Engineer: The target is the AexT chaperone from Vibrio: MQPNKEFVSAIENLHLLLSINQPLKVDEVVSFLLDGQEINITEYPVGKLLMFANLPKEFSPTAEVFSQQNMFSQSATKPVLGKDEKTQSWVLWSRSDINHADAISLEEQLTSIIETLDQIWLKESTTFDGIQISDSDKYLIV

The starting nanobody, numbered sequentially like the target: DVQLQASGGGSVQAGGSLRLSCVASQNLSSMVTVGWYRQVPGSQRERVALIRFSKINYAGSVEGRFTISRDNAKNSIYLQMNNLKPEDSAVYYCRAGYSGYYWGQGTQVTVSS

In silico complex, binder last:
């Protein structure tokens, strides 16, 4: 299956942005391991660059996290949470216009995903076991 | 699993300099977020400096005095601390990636007046 030229160009720009040392195979779906999270990138629907991360099976957002994350924003690339019914996994995803996928816009879209994962993990980790953990306790490694 | 080991702390006089190092057990090339944090006992951990992609951010209290850098070939993250002040005294921690298990072990920095 051959990906569209626009998608290949976007992935090439992303490769330059990330300074990836590994060979990059450009299929219909391209995956990166960033900060320990697999980030998947594809064209979906046609003309849109979709970035998405599958969250761990044990993850389940609270109603508060779900509502806050899915509110509309001035940022067109603010990620949203959805549940994939086939895999029963939560997915954090963002879409942008593939024809405007230069290095700056791709970095902004990736940053949105990475920052949101930070925020989601912080909120969910704080209440995951029913025990409140402060930010300082979460970041202390002994 | 990336393990981090911070070092380079110690005691210095005010106005002095220290360079902190953080060595990762594995390749840092896939870590787009690296940073340094500090904590004084009884206080909340404070972000000191962060690199995410091409952008670098510093806490206002250290801007102009501290410089974060990374060397992926050496799997290392650095914090150059110049013109140190007593209020910079803390345990310093390094970070690679988001949340949890990518924190480095802390290294104590003590600045005497």
């Amino acid at each position: 299956m051959q990906p569209n030229k626009e998608f290949v160009s976007a992935i090439e720009n992303l490769h330059l942005l990330l300074s990836i040392n590994q060979p990059l195979k450009v299929d219909e779906v391209v995956s990166f391991l960033l900060d320990g999270q697999e980030i998947n990138i594809t064209e979906y629907p046609v003309g849109k660059l979709l970035m998405f991360a599958n969250l761990p099976k044990e993850f389940s957002p609270t109603a508060e996290v779900f509502s806050q994350q899915n509110m509309f924003s001035q940022s067109a690339t603010k990620p949203v949470l959805g549940k994939d019914e086939k895999t029963q996994s939560w997915v954090l995803w963002s879409r942008s216009d593939i024809n405007h996928a230069d290095a700056i816009s791709l970095e902004e879209q990736l940053t949105s995903i990475i920052e949101t994962l930070d925020q989601i993990w912080l909120k969910e980790s704080t209440t995951f076991d029913g025990i409140q953990i402060s930010d300082s306790d979460k970041y202390l490694i002994v | 699993d990336v393990q981090l080991q911070a070092s380079g702390g110690g005691s210095v006089q005010a106005g002095g300099s220290l360079r902190l190092s953080c060595v990762a057990s594995q390749n840092l090339s896939s870590m787009v977020t690296v940073g340094w944090y500090r904590q004084v006992p009884g206080s909340q951990r404070e972000r000191v400096a962060l690199i995410r992609f091409s952008k670098i951010n510093y806490a206002g209290s250290v801007e102009g005095r501290f410089t974060i850098s990374r060397d992926n070939a050496k799997n290392s993250i650095y914090l150059q601390m110049n013109n140190l002040k007593p209020e910079d005294s803390a345990v310093y921690y390094c970070r690679a990636g988001y949340s949890g298990y990518y924190w480095g072990q802390g290294t104590q920095v003590t600045v005497s007046s």

Analyst: Every structure and binding outcome here is a computed prediction, not a measurement.

Engineer: What do the binder mutations Ser30→Asn in CDR1 and Phe53→Leu in CDR2 do?

Analyst: The mutant is predicted to bind better. Asn30 keeps serine's backbone hydrogen bond to target Asp35, and its amide adds bonds to Gln22 and the Asn21 backbone. Leu53 stays against target Glu107, Leu110 and Thr111, trading Leu18 for Ile114 as the pose shifts. Either change could be responsible, and both enter the parent sequence.

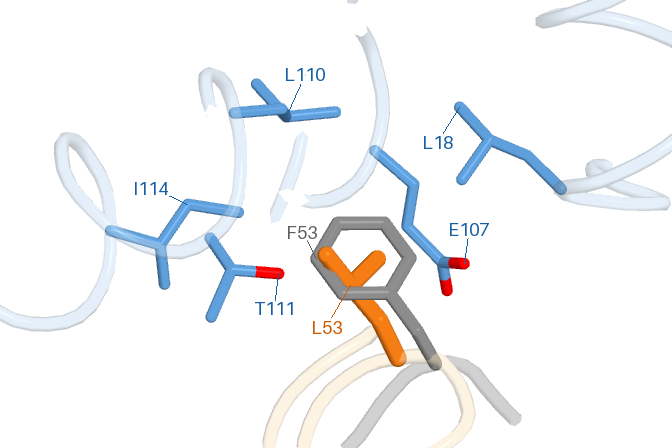
Phe53→Leu beside target Leu18, Leu110 and Ile114, with the old side chain gray, the new one orange and target residues blue. The close-ups each come from a single predicted structure, whose polar contacts are dashed; the text follows the consensus of the predictions, so the two can differ.

Engineer: And Val32→His in CDR1?

Analyst: Computed binding goes down. Histidine keeps valine's contact with target Leu34 and backbone bond to Asp35, but the binder moves. Its Arg47 gains a salt bridge to target Glu115, while its Asn30 and Met31 lose contacts with Asp35. The larger, polar ring probably fits poorly beside Leu34.

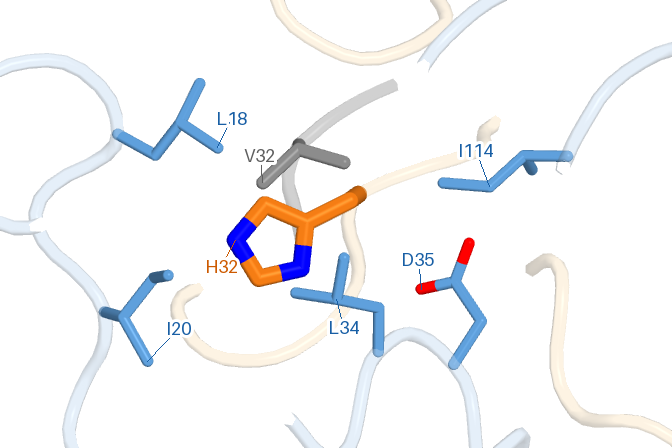
Val32→His with target Leu34 and Asp35.

Engineer: What about Arg52→Leu in CDR2 with Arg95→His in CDR3?

Analyst: This mutant is predicted to bind far worse, with no reliable placement on the target. In the parent sequence, both arginines form salt bridges with target Asp118, and Arg52 also lies against Ile114 and Glu115. Removing both positive charges from this acidic helix is a likely cause.

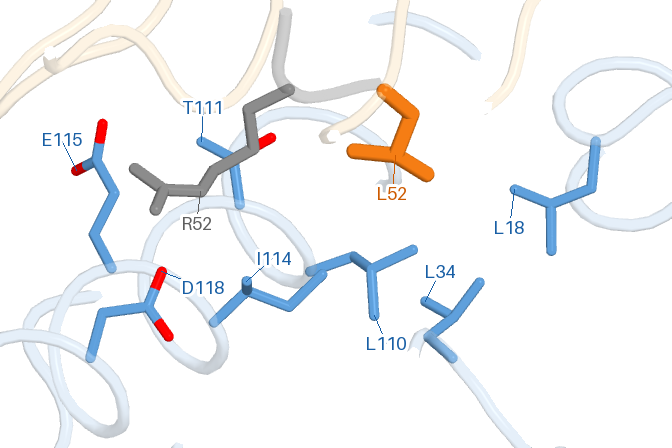
Arg52→Leu near target Ile114, Glu115 and Asp118.

Engineer: Suppose we combine Arg52→His, Leu53→Glu and, in CDR3, Tyr98→Met.

Analyst: Computed binding falls sharply, and the pose is too uncertain to read. Histidine is shorter than arginine and mostly neutral, so it may fail to pair with target Asp118. Glu53 would bring negative charge beside target Glu107, and methionine lacks the hydroxyl of Tyr98, which hydrogen-bonds to target Gln37. Their effects can't be separated.

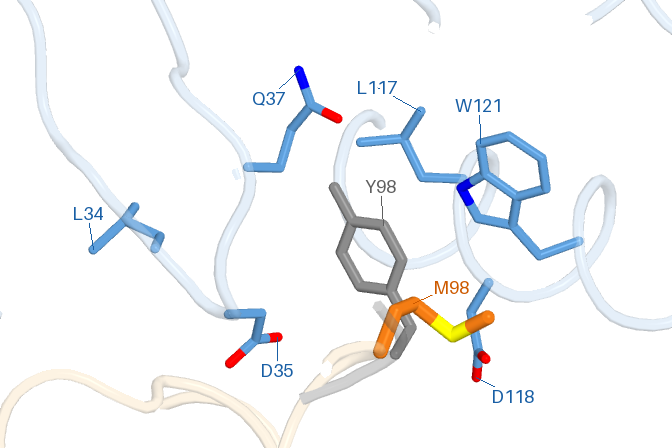
Tyr98→Met, laid onto the parent sequence's pose, near target Gln37, Leu117 and Trp121.

Engineer: How do Thr33→Glu in CDR1, Ser54→Tyr in CDR2 and Arg95→Tyr fare?

Analyst: The mutant is predicted to bind much worse, and no dependable complex emerges. The original residues all engage target acids: Thr33 hydrogen-bonds to Asp35, Ser54 to Glu107, and Arg95 pairs with Asp118. Glutamate could repel Asp35, while the tyrosines add bulk and remove a positive charge.

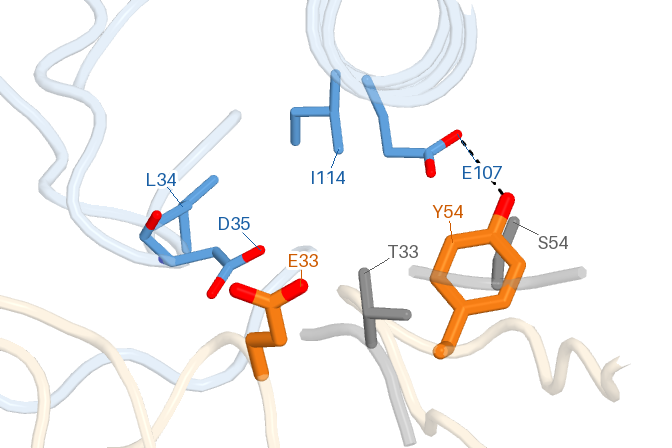
Ser54→Tyr and Thr33→Glu with target Glu107 and Asp35.

Engineer: What happens with Thr33→Val, Arg52→His and Tyr98→His?

Analyst: Computed binding drops steeply, leaving no trustworthy pose. Valine has threonine's shape but lacks the hydroxyl that bonds to target Asp35. The histidines replace an arginine paired with target Asp118 and a tyrosine resting on Leu117 and Trp121. Any of these could contribute.

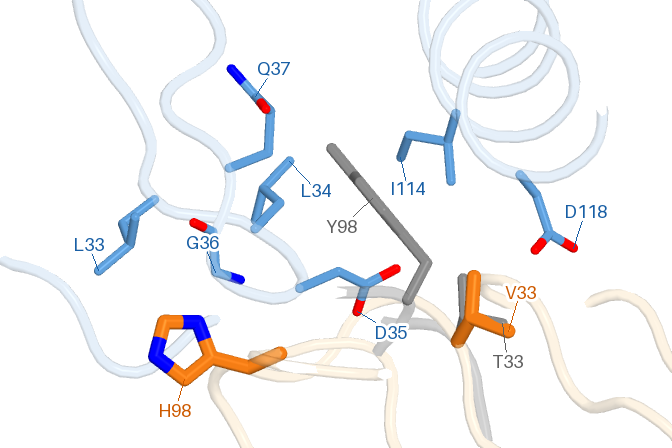
Tyr98→His and Thr33→Val, laid onto the parent sequence's pose, near target Asp35, Gln37 and Asp118.

Engineer: And Thr33→Lys, Tyr98→Lys and, in CDR2, Lys55→Arg?

Analyst: That mutant is predicted to bind worse. Lys33 keeps the backbone bond to target Asp35 but swaps the side-chain bond for a salt bridge to Asp118, which binder Arg95 loses. Position 55 goes from grazing target Glu108 to resting on Thr111. Lys98 gives up tyrosine's contacts with target Gln37, Leu117 and Trp121. The added charge seems to displace an existing pairing while hydrophobic contact is lost.

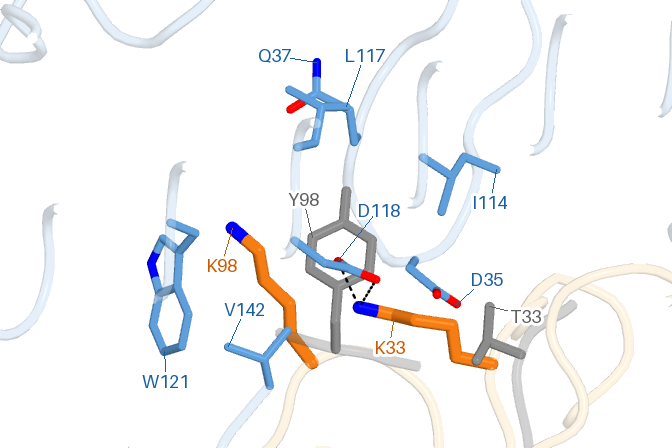
Tyr98→Lys and Thr33→Lys among target Asp35, Asp118 and Trp121.

Engineer: What does Asn30→Gln do alone?

Analyst: Computed binding is about the same. The longer amide loses the bonds to target Asn21 and Gln22 and settles against Leu33, keeping the backbone bond to Asp35. That suggests asparagine's side-chain bonds are replaceable. The parent sequence keeps Asn30.

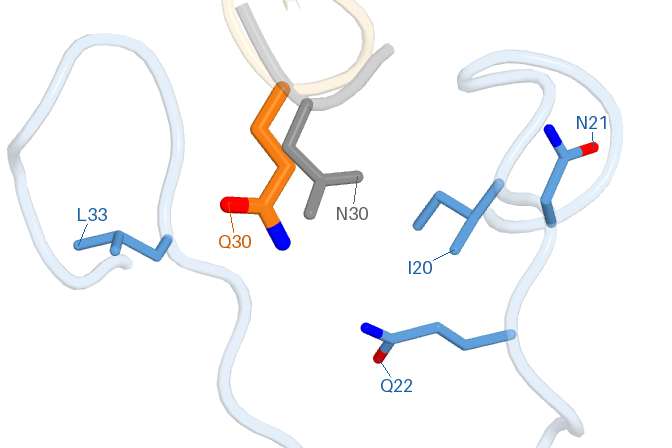
Asn30→Gln with target Asn21, Gln22 and Leu33.

Engineer: How about Ser29→Asp in CDR1, with Thr33→Ser and Leu53→Pro?

Analyst: The mutant is predicted to bind far worse, and its position is unresolved. Ser29 only brushes target Ile20 and Asn21, and Ser33 retains a hydroxyl that could serve Asp35. Proline might distort CDR2 and weaken its contact with target Leu110 and Ile114, though the mutations aren't tested separately.

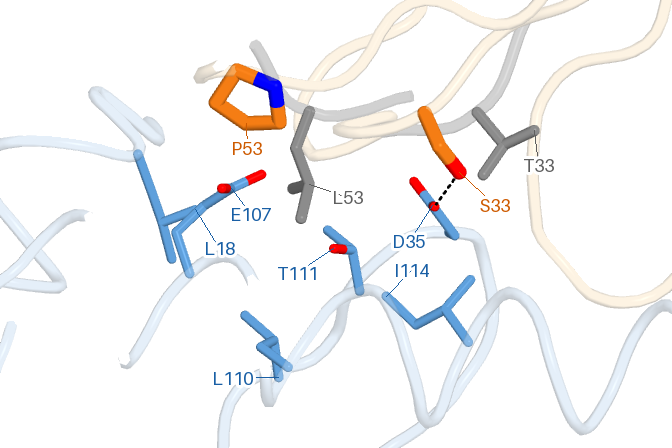
Leu53→Pro and Thr33→Ser near target Leu110, Ile114 and Asp35.

Engineer: What comes of Ser29→Leu, Ser54→His and Lys55→Tyr?

Analyst: Computed binding goes down. Leu29 makes fuller contact with target Asn21, while Tyr55, like the lysine, only skims the surface. His54 touches target Leu17 and still hydrogen-bonds to Glu107, but serine's backbone bond to that residue disappears. That loss may matter, although binder Ser99 gains a backbone bond to target Asp35, so the contacts give no clear explanation.

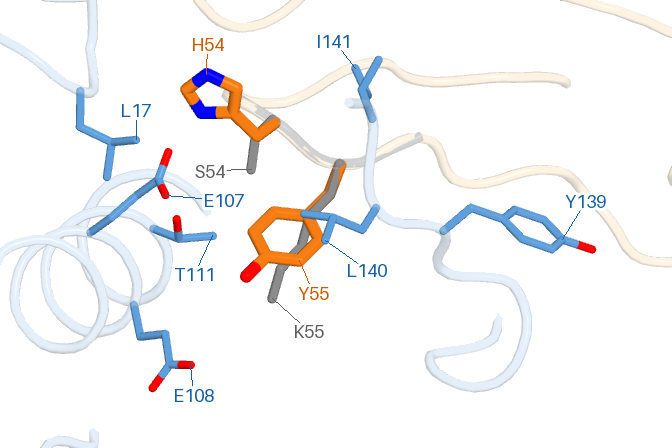
Ser54→His and Lys55→Tyr near target Leu17, Glu107 and Thr111, with the old binder laid onto the new pose.

Engineer: And Tyr98→Leu by itself?

Analyst: It is predicted to bind better. Leucine gives up the hydrogen bond to target Gln37, but keeps Asp35, Leu117 and Trp121 and adds Asp118. As the pose adjusts, binder Ser99 gains a backbone bond to Asp118. A compact hydrophobic side chain may let CDR3 settle more snugly. Leu98 joins the parent sequence.

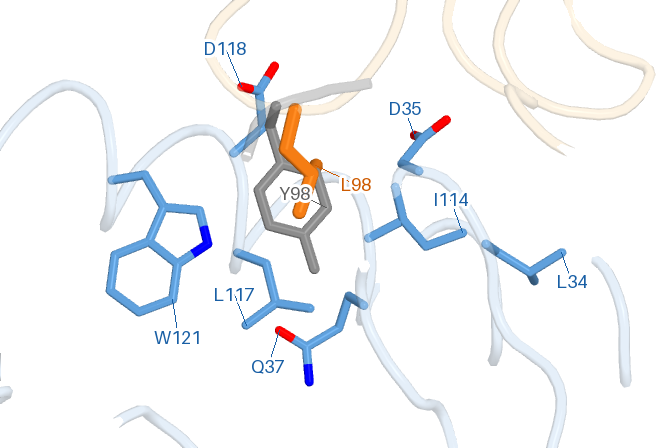
Tyr98→Leu with target Leu117, Asp118 and Trp121.

Engineer: What about Met31→Ile in CDR1, with Ser99→Tyr and Tyr101→Leu in CDR3?

Analyst: Computed binding goes up. Tyr99 keeps the backbone bond to target Asp118, adds one to Tyr139, and lies against Trp121 and Leu122. Leu101 contacts target Leu140 in place of Ser136 and Tyr139, while Ile31 touches Asp35 less than methionine does. Binder Leu98 also gains a backbone bond to Asp35. Extra hydrophobic coverage plausibly helps, but no single mutation can take the credit. All three are carried forward.

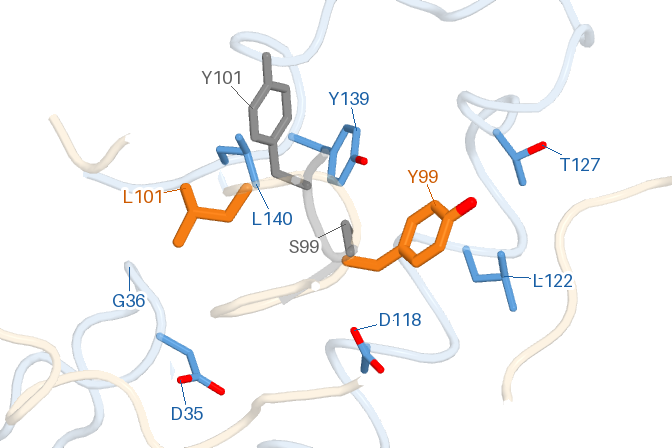
Ser99→Tyr and Tyr101→Leu near target Leu122, Tyr139 and Leu140.

Engineer: How does CDR3 take Arg95→Lys with Gly97→Ser?

Analyst: The mutant is predicted to bind much worse, with no convincing pose. Lysine keeps the charge but may not reproduce arginine's geometry against target Asp118. Gly97 makes only glancing contact with target Asp35, yet the loop may need its flexibility or small size.

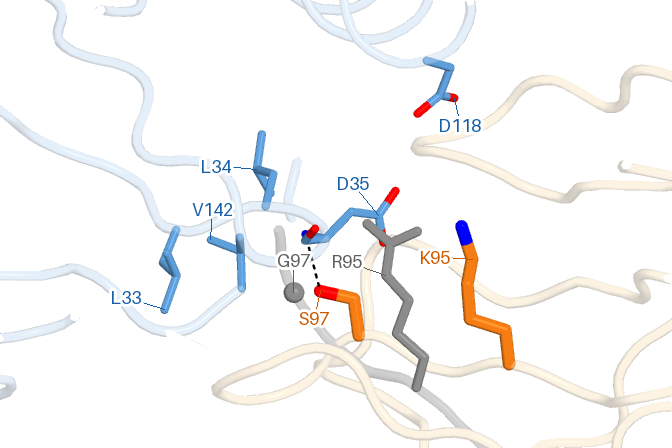
Gly97→Ser and Arg95→Lys with target Asp35 and Asp118.

Engineer: And Asn30→Arg, Leu53→Ile and Gly97→Arg?

Analyst: Computed binding goes far down, and the binder adopts a different pose. Arg30 leaves target Gln22 and Asp35 for Leu17, Leu18 and a salt bridge with Glu107. Ile53 keeps leucine's contacts and adds target Leu34, while Arg97 presses against Asp35 and Gly36. The new contacts apparently don't compensate for dislodging CDR1.

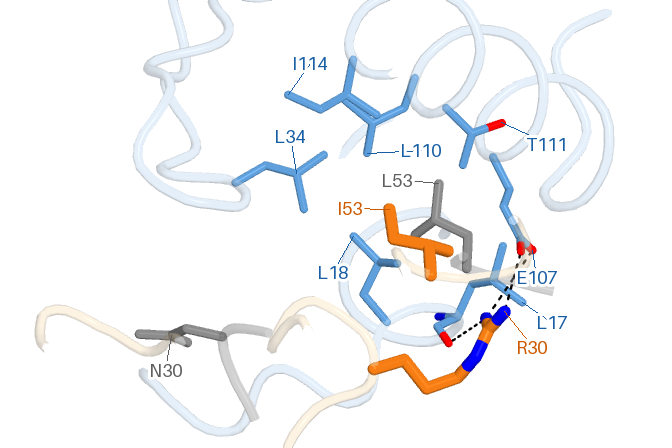
Leu53→Ile and Asn30→Arg near target Leu18, Leu34 and Glu107.

Engineer: What do Arg52→Asn, Leu53→Asn and Gly97→Asp do?

Analyst: This mutant is predicted to bind far worse and can't be placed reliably. It removes a charge paired with target Asp118, makes the residue facing Leu18 and Leu110 polar, and puts an acid near Asp35. Each is a plausible cause.

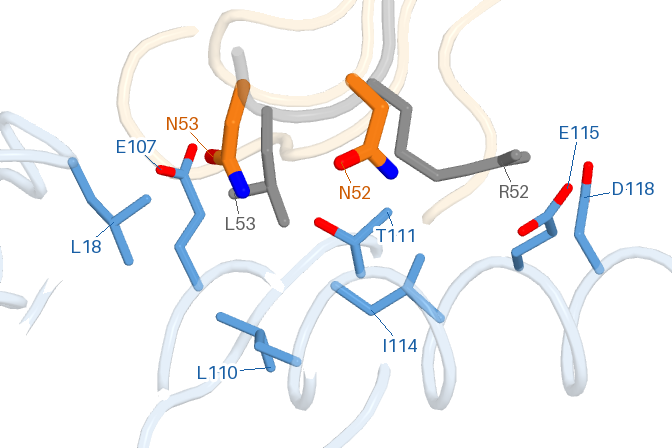
Arg52→Asn and Leu53→Asn, laid onto the parent sequence's pose, near target Leu110, Ile114 and Asp118.

Engineer: Which design is best overall?

Analyst: The one carrying Ser30→Asn, Met31→Ile, Phe53→Leu, Tyr98→Leu, Ser99→Tyr and Tyr101→Leu. It is predicted to bind far better than the start, with a confidently modelled interface.

Its sequence is: DVQLQASGGGSVQAGGSLRLSCVASQNLSNIVTVGWYRQVPGSQRERVALIRLSKINYAGSVEGRFTISRDNAKNSIYLQMNNLKPEDSAVYYCRAGLYGLYWGQGTQVTVSS

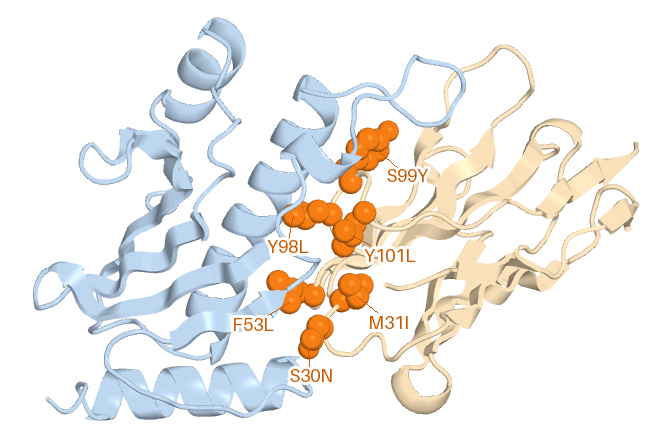
The whole final complex, with the target pale blue, the binder pale orange and side chains that differ from the start as orange spheres.

Engineer: So what does this target want from a binder?

Analyst: The predictions favor polar partners for its acids and hydrophobic side chains beside them. Target Asp35 takes backbone bonds from binder positions 30, 32, 33 and 98, plus Thr33's hydroxyl. Target Asp118 pairs with Arg52 and Arg95, and Glu107 with Ser54. Binder Val32 sits on target Leu34, Leu53 on Leu18 and Leu110, Leu98 on Leu117 and Trp121, Tyr99 on Trp121 and Leu122, and Leu101 on Leu140. Position 30 accepts either amide.

They disfavor histidine at 32 and, less certainly because the mutations come in groups, replacing either arginine, Thr33, Ser54 or Gly97. On the same evidence, avoid polar residues or proline at 53, and new acids facing the target's own.